Designing an antibody Fv against a UDP-N-acetylbacillosamine N-acetyltransferase

An aspartate sits on a loop of the target, the UDP-N-acetylbacillosamine N-acetyltransferase of Fusobacterium perfoetens, where both chains of our starting antibody reach it. Every structure here comes from a model, and every effect on binding is computed from those structures, not measured.

Target: MDHDCVIADYTHISIGAHVAGTVNIGECTWIGAGAIVCNNLSICAECMIGAGALVLRNIIDSGTYIGVPAKLKE

Starting Fv: VH: EVKLVESGGGLVKLGGSLKLSCAASGFTFSEHSMSWVRQTPEKRLELVAAINADGSKIYYPDTVKGLFTISRDNAKNTLYLQMSRLKSEDTALYYCTRGFSKSNPLSIAAYWGQGTSVTVSS VL: DIVLTQSTSSLSASLGDRVTITCRASQDINRVLSWYQQRPDGTVKLLIYYADDLKSGVPSRFSGSGSGTDYSLTITNLEQEDIATYFCQQISSSGSSTFGGGTKLEIK

This is the structural model for those sequences.
């Protein structure tokens, strides 16, 4: 977990996950094992970031995001 | 099939009030944010109200704050828009939309209804 | 407020063409941009969200691109059913949402 991140209450960052610099993570958001969150991004509350997912953009809608690159599971 | 059916539109005089309804089916209504988007006669789209799934968070743009009230009844799967002190600028086609998000009122409008027309006459 | 400008209000193209519709934001919107199709009967559908994610059920001939302030929607192999007005929308981290003015697509 890199510098200048803001991590809200009730979040979980799983083993092997990498959160780059200047990232904001909303409350009740789960970052799955081995997932990567690129720098200068915000993830809203109540998200599930799947194991191994690569987050390359801001996430504003709560939900489950999976894959490389991470996309909303509709 | 996600279905949103708006109703309650019509002709109303300046300064009048009108309450719109949106009946929702085909999804778990209580798990999704909802919004009202209007289209003016000039064909411009404007978000006028949004509400999260449990109704605890609401958004209004400054243009309608204090004039419009969004609400939802999760037991009846119905979204509402109470409009007050109507002006000619409120003449529009009013769409109900369903978001992806549960907790954020502002959400990508994943599904849209057919719209209900409101005409404000002098 | 963040202003979205669709510089072309109307365009005409032939069946089978490739068309590109643009949307420019007054400030960086961090790829939180959606594209909507409004058909002549008033039916509105989400096509693209997060700049380039295709909504389920939307034909792959629709695609989105862009970052920062400049975004575009591309339609390939233009079909008669693509006669519509296309709107972009942003949702900002500061808690607002605005739409572009729309681009009406006609088939010659």
């Amino acid at each position: 977990m890199d510098h200048d991140c803001v991590i809200a209450d009730y979040t979980h960052i799983s083993i092997g996950a990498h959160v780059a610099g200047t990232v904001n993570i909303g409350e009740c958001t789960w970052i799955g094992a081995g997932a990567i969150v690129c720098n200068n991004l915000s993830i809203c509350a109540e998200c599930m970031i799947g194991a191994g997912a690569l987050v390359l953009r801001n996430i504003i809608d709560s939900g489950t995001y999976i894959g490389v690159p991470a996309k909303l599971k509709e | 099939e996600v279905k949103l059916v708006e109703s309650g539109g019509g002709l109303v005089k300046l300064g009048g009030s009108l309450k719109l309804s949106c009946a929702a089916s085909g999804f778990t209504f209580s798990e999704h944010s909802m919004s009202w988007v209007r289209q003016t006669p000039e064909k411009r789209l404007e978000l006028v109200a949004a509400i999260n799934a449990d109704g605890s968070k609401i958004y209004y743009p400054d243009t309608v704050k204090g004039l419009f009230t969004i609400s939802r009844d999760n037991a009846k799967n119905t979204l509402y828009l109470q409009m007050s002190r109507l002006k000619s600028e409120d003449t529009a086609l009013y769409y109900c939309t369903r978001g992806f998000s549960k907790s954020n009122p502002l959400s990508i409008a994943a599904y849209w209804g057919q719209g209900t027309s409101v005409t404000v006459s002098s | 407020d963040i202003v979205l400008t669709q510089s072309t209000s109307s365009l005409s193209a032939s069946l089978g063409d490739r068309v590109t519709i643009t949307c420019r934001a007054s400030q960086d919107i961090n790829r939180v941009l959606s594209w909507y199709q409004q058909r002549p009967d008033g039916t509105v559908k989400l096509l693209i969200y997060y700049a380039d994610d295709l909504k389920s059920g939307v034909p792959s001939r629709f695609s989105g691109s862009g970052s920062g302030t400049d975004y575009s929607l591309t339609i390939t192999n233009l079909e008669q059913e693509d006669i519509a007005t296309y709107f972009c929308q942003q949702i900002s981290s500061s808690g607002s949402s605005t739409f572009g003015g729309g681009t009406k697509l006609e088939i010659k």

That aspartate is D61. Binder residues carry HC or LC for heavy or light chain, numbered sequentially along each; residues without a prefix are the target's. Each mutant is made from the best design so far, the template, and compared with it.

1. What does LC S56K do beside an acidic residue? The CDR-L2 serine hydrogen-bonds to E74 through both side chain and backbone. Predicted binding is essentially unchanged, and the template stays. Lysine keeps the backbone bond but forms no salt bridge, so its charge apparently goes unused.

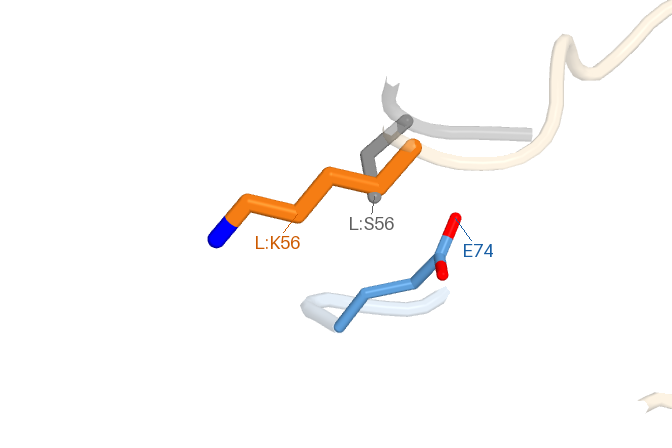
LC S56K beside E74, with the old side chain gray, the new one orange and target residues blue, as in all close-ups. Here and below, any dashes link polar atoms that lie close in one sampled model; the text counts only contacts that most of the models share.

2. And the same charge in the framework, as LC Y49K? The tyrosine rests against L72 and E74 and hydrogen-bonds to the latter. This substitution is predicted to be deleterious. The mutant has no reliable pose, but a flexible lysine is plausibly a poor replacement for a broad ring over L72.

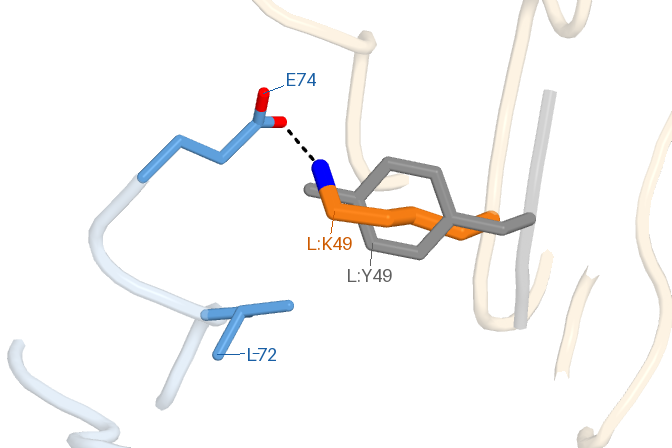
LC Y49K with target L72 and E74.

3. How does HC F100I fare, trading one hydrophobic shape for another? This CDR-H3 phenylalanine lies against D61, L72 and E74. The calculation disfavors the mutant and cannot place it with confidence. The shorter, branched isoleucine may be unable to span the same surface.

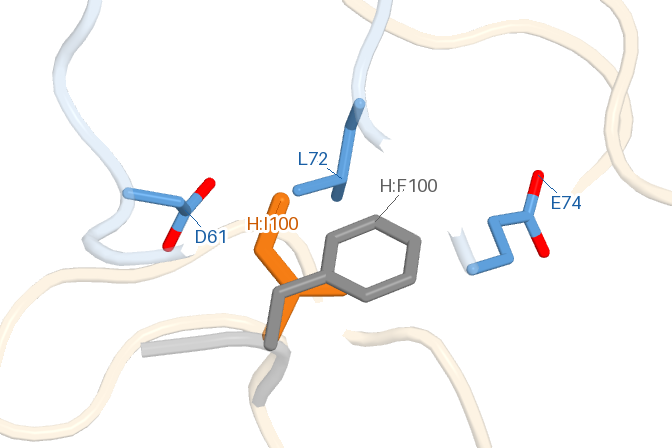
HC F100I, laid onto the earlier design's pose, with target D61, L72 and E74.

4. What happens with HC S107K and LC D53Y together? The serine hydrogen-bonds to D61, while the aspartate forms salt bridges with R57 and K71. Predicted affinity falls, and no dependable pose emerges. Lysine might crowd D61, and tyrosine gives up a complementary charge, but we cannot separate their effects.

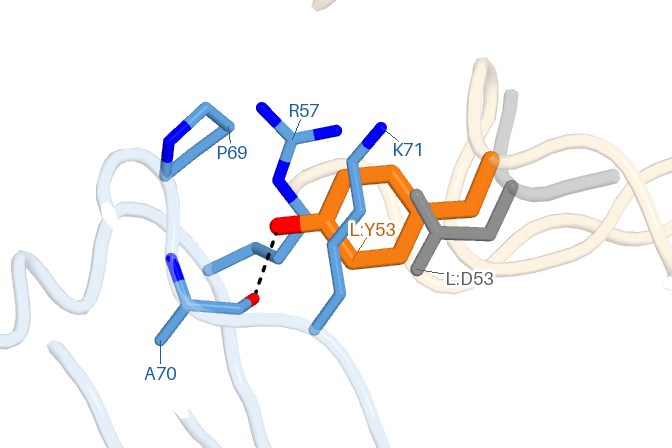
LC D53Y with target R57, P69, A70 and K71.

5. What about a ring in CDR-H3, through HC N104Y? The asparagine hydrogen-bonds to the backbone of I60. The substitution is predicted to be neutral, so we keep the starting design. Tyrosine settles against C44 and A45 instead, and HC S103 gains a hydrogen bond to E46. These gains seem only to offset the lost bond.

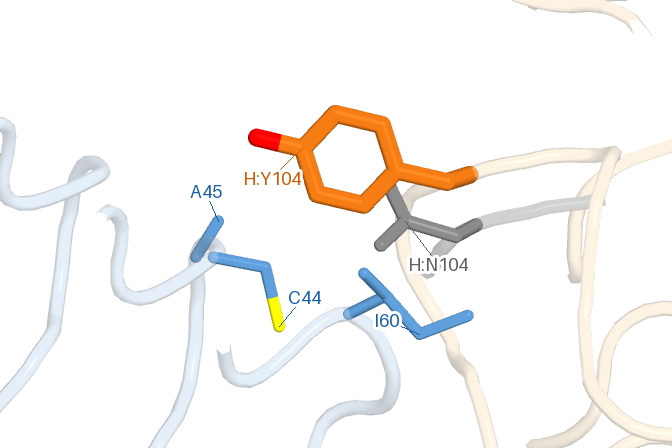
HC N104Y with target C44, A45 and I60.

6. What comes of pairing HC S103T with LC N30H? The serine only grazes A45, E46 and S62, and the CDR-L1 asparagine hardly reaches N58. The modelled interface improves, and this mutant becomes the template. Threonine now leans on E46, while histidine lies against L41 and N58, with a main-chain hydrogen bond to N58. HC S101 also adds contacts with D61 and S62. Both larger side chains probably fill unused space, though neither can be credited alone.

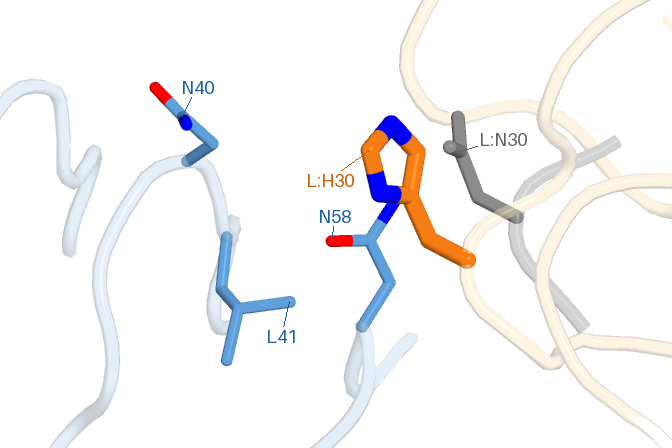
LC N30H with target N40, L41 and N58.

7. Does the type of ring matter, if we make LC H30Y? Histidine covers L41 and N58 and bonds to the N58 backbone. Predicted affinity holds about level, and histidine stays. Tyrosine reproduces these contacts, suggesting that either flat ring can serve.

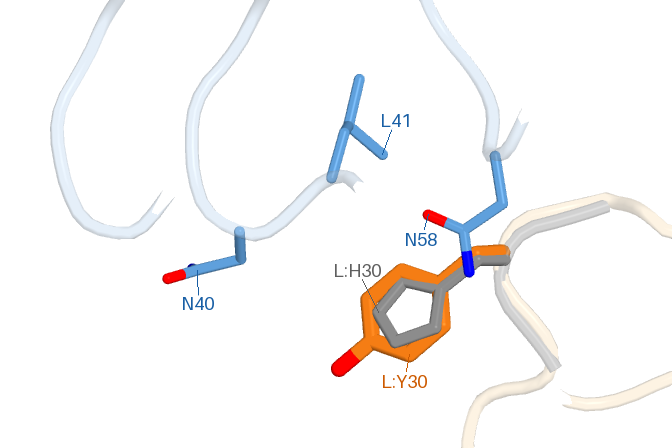
LC H30Y with target N40, L41 and N58.

8. How does HC T103I, which replaces a hydroxyl with hydrocarbon, compare? Threonine currently rests against E46. The calculation has no real preference, so the template stands. Isoleucine touches E46 too, while LC Y49 loses its packing against E74. In this template, a branched side chain seems to suffice with or without the hydroxyl.

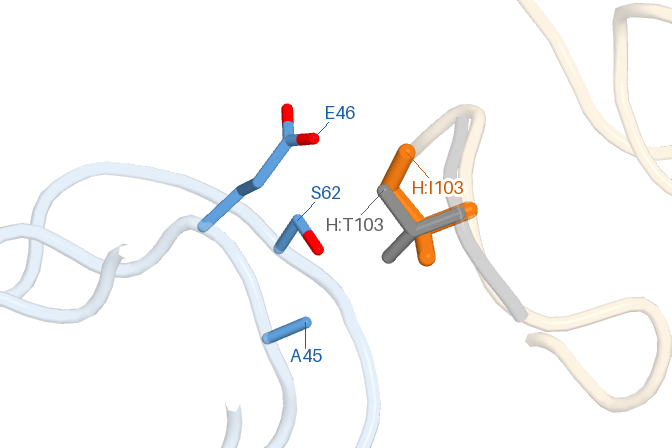
HC T103I with target A45, E46 and S62.

9. What does LC D53G do on its own? The aspartate pairs with R57 and K71 and sits snugly against the latter. Predicted binding is sharply reduced, with no trustworthy pose. Both replacements tried here remove the acid, which suggests that this basic patch wants a negative partner, although glycine may also loosen the loop.

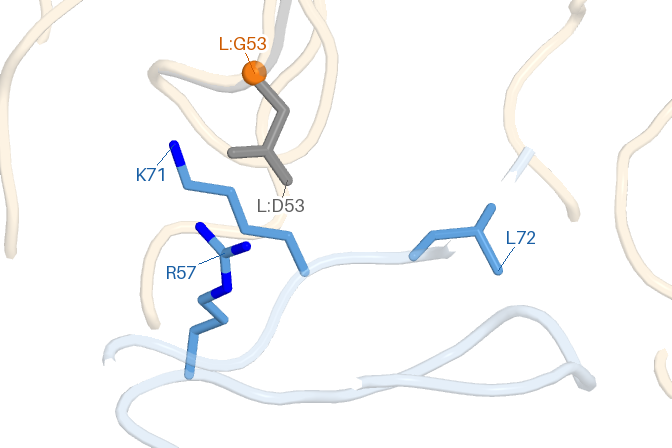
LC D53G, laid onto the earlier design's pose, with target R57, K71 and L72.

10. How is an extra methyl group received in LC S56T? Serine holds E74 by its hydroxyl and its backbone. The change is predicted to be neutral and is not kept. Threonine preserves both interactions. Since lysine was also tolerated, the backbone bond common to all these residues may be what counts.

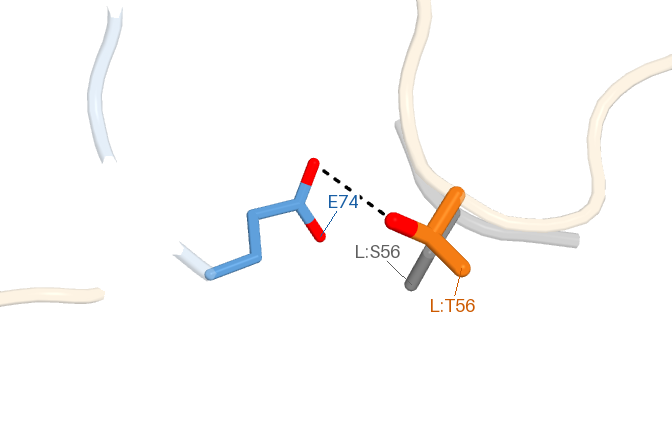
LC S56T with target E74.

11. What follows from LC D52W? This CDR-L2 aspartate forms a salt bridge with R57. The substitution is predicted to be beneficial and joins the template. Tryptophan packs against R57 and P69; LC R31 gains a hydrogen bond to the L56 backbone, and LC Y50 another to D61. Meanwhile, HC S101 and HC I108 give up some contacts around D61 and S62. A broad ring suits arginine and proline surfaces, and probably outweighs the lost charge because LC D53 remains available to pair with R57.

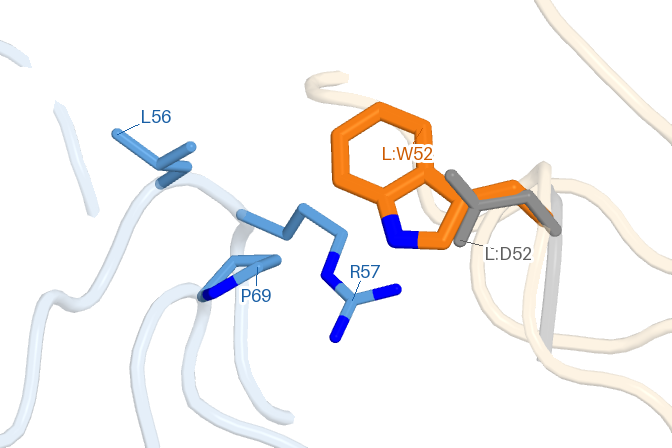
LC D52W with target L56, R57 and P69.

12. What happens when HC S101G removes a side chain from CDR-H3? Serine presses against D61 and hydrogen-bonds to it through the backbone. Predicted affinity rises substantially, giving a new template. Glycine keeps the backbone bond, HC F100 regains packing on E74, HC K102 forms a salt bridge with E46, and HC T103 hydrogen-bonds to S62, though LC Y50 loses its recent bond to D61. Glycine's small size and flexibility likely let its neighbors settle more closely.

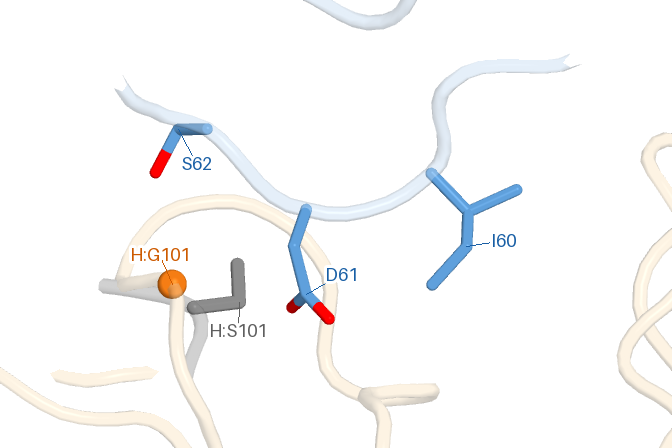
HC S101G with target I60, D61 and S62.

13. What does a positive charge bring in HC T103K? In this template, threonine hydrogen-bonds to E46 and S62. The modelled interface deteriorates, so threonine remains. Lysine does form a salt bridge with E46, but the bond to S62 disappears. With HC K102 already paired to E46, another charge may add too little to compensate.

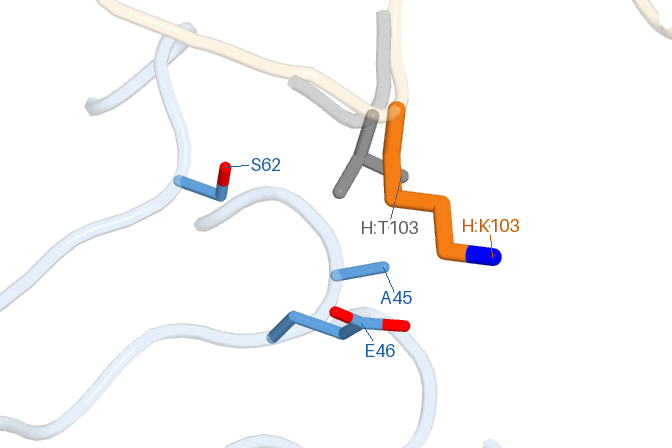
HC T103K with target A45, E46 and S62.

14. How do HC F100Y and LC Y49L behave together? Both original rings lie on L72 and E74; the phenylalanine also touches D61, and the tyrosine hydrogen-bonds to E74. The pair is strongly disfavored by the calculation, which yields no convincing pose. Either substitution could be responsible, but the result fits the earlier signs that this surface is particular about the shapes covering it.

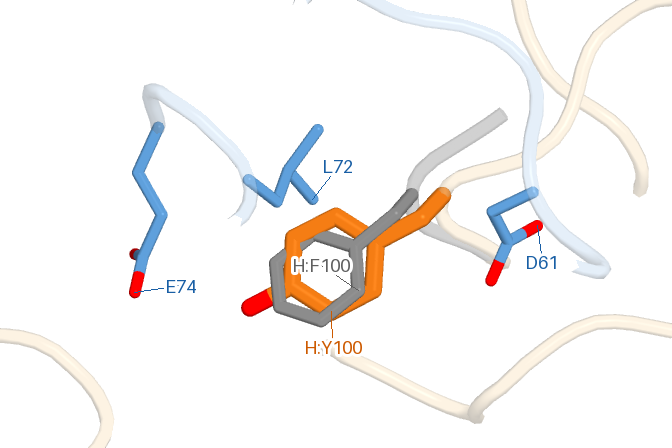
HC F100Y, laid onto the earlier design's pose, with target D61, L72 and E74.

15. What does one more carbon do in LC V32I? This CDR-L1 valine sits against N58 and I60. Predicted binding is reduced, and valine is retained. Isoleucine touches the same residues, and LC K55 gains a salt bridge with E74. However, LC H30 loses its hold on N58 and HC T103 its bond to S62, so the added bulk may push neighboring contacts apart.

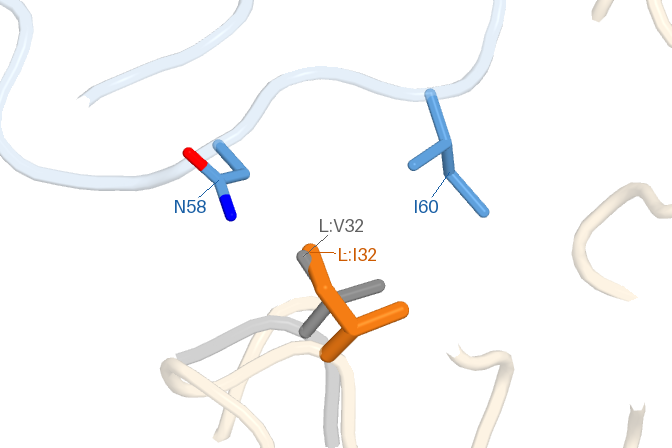
LC V32I with target N58 and I60.

16. And HC L106M, in CDR-H3? Leucine only brushes I60. The modelled interface is neither better nor worse, and the template is kept. Methionine makes equally scant contact, which probably explains the indifference.

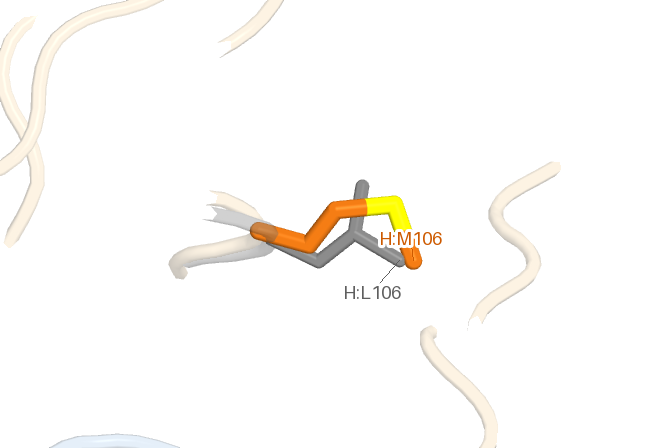
HC L106M, with no target residue close enough to be drawn.

The best design overall is mutant 12, carrying HC S101G, HC S103T, LC N30H and LC D52W. Its interface is confidently modelled, and its predicted binding is far better than that of the start.

Final Fv: VH: EVKLVESGGGLVKLGGSLKLSCAASGFTFSEHSMSWVRQTPEKRLELVAAINADGSKIYYPDTVKGLFTISRDNAKNTLYLQMSRLKSEDTALYYCTRGFGKTNPLSIAAYWGQGTSVTVSS VL: DIVLTQSTSSLSASLGDRVTITCRASQDIHRVLSWYQQRPDGTVKLLIYYAWDLKSGVPSRFSGSGSGTDYSLTITNLEQEDIATYFCQQISSSGSSTFGGGTKLEIK

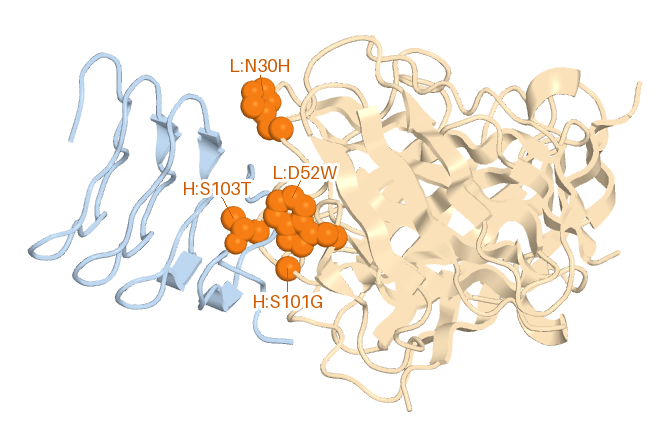
The whole final complex, with the target pale blue, the binder pale orange and side chains that differ from the start as orange spheres.

What, then, does this target want? The predictions favor a binder centered on the loop from R57 to S62. LC Y50 lies along it, LC V32, LC I91 and HC I108 cover I60, and HC N104 and HC S107 supply hydrogen bonds to the I60 backbone and D61. Glycine is preferred at HC 101, beside HC K102 for E46 and a compact threonine for E46 and S62.

Around that core, the calculations favor the rings of HC F100 and LC Y49 over L72 and E74, an acid at LC 53 facing R57 and K71, and tryptophan at LC 52 against R57 and P69. Histidine or tyrosine suits LC 30, while LC 56, HC 104 and HC 106 tolerate the changes tried. The predictions argue against removing the acid at LC 53, replacing the rings over L72, enlarging LC V32, or adding lysine merely because a glutamate is near.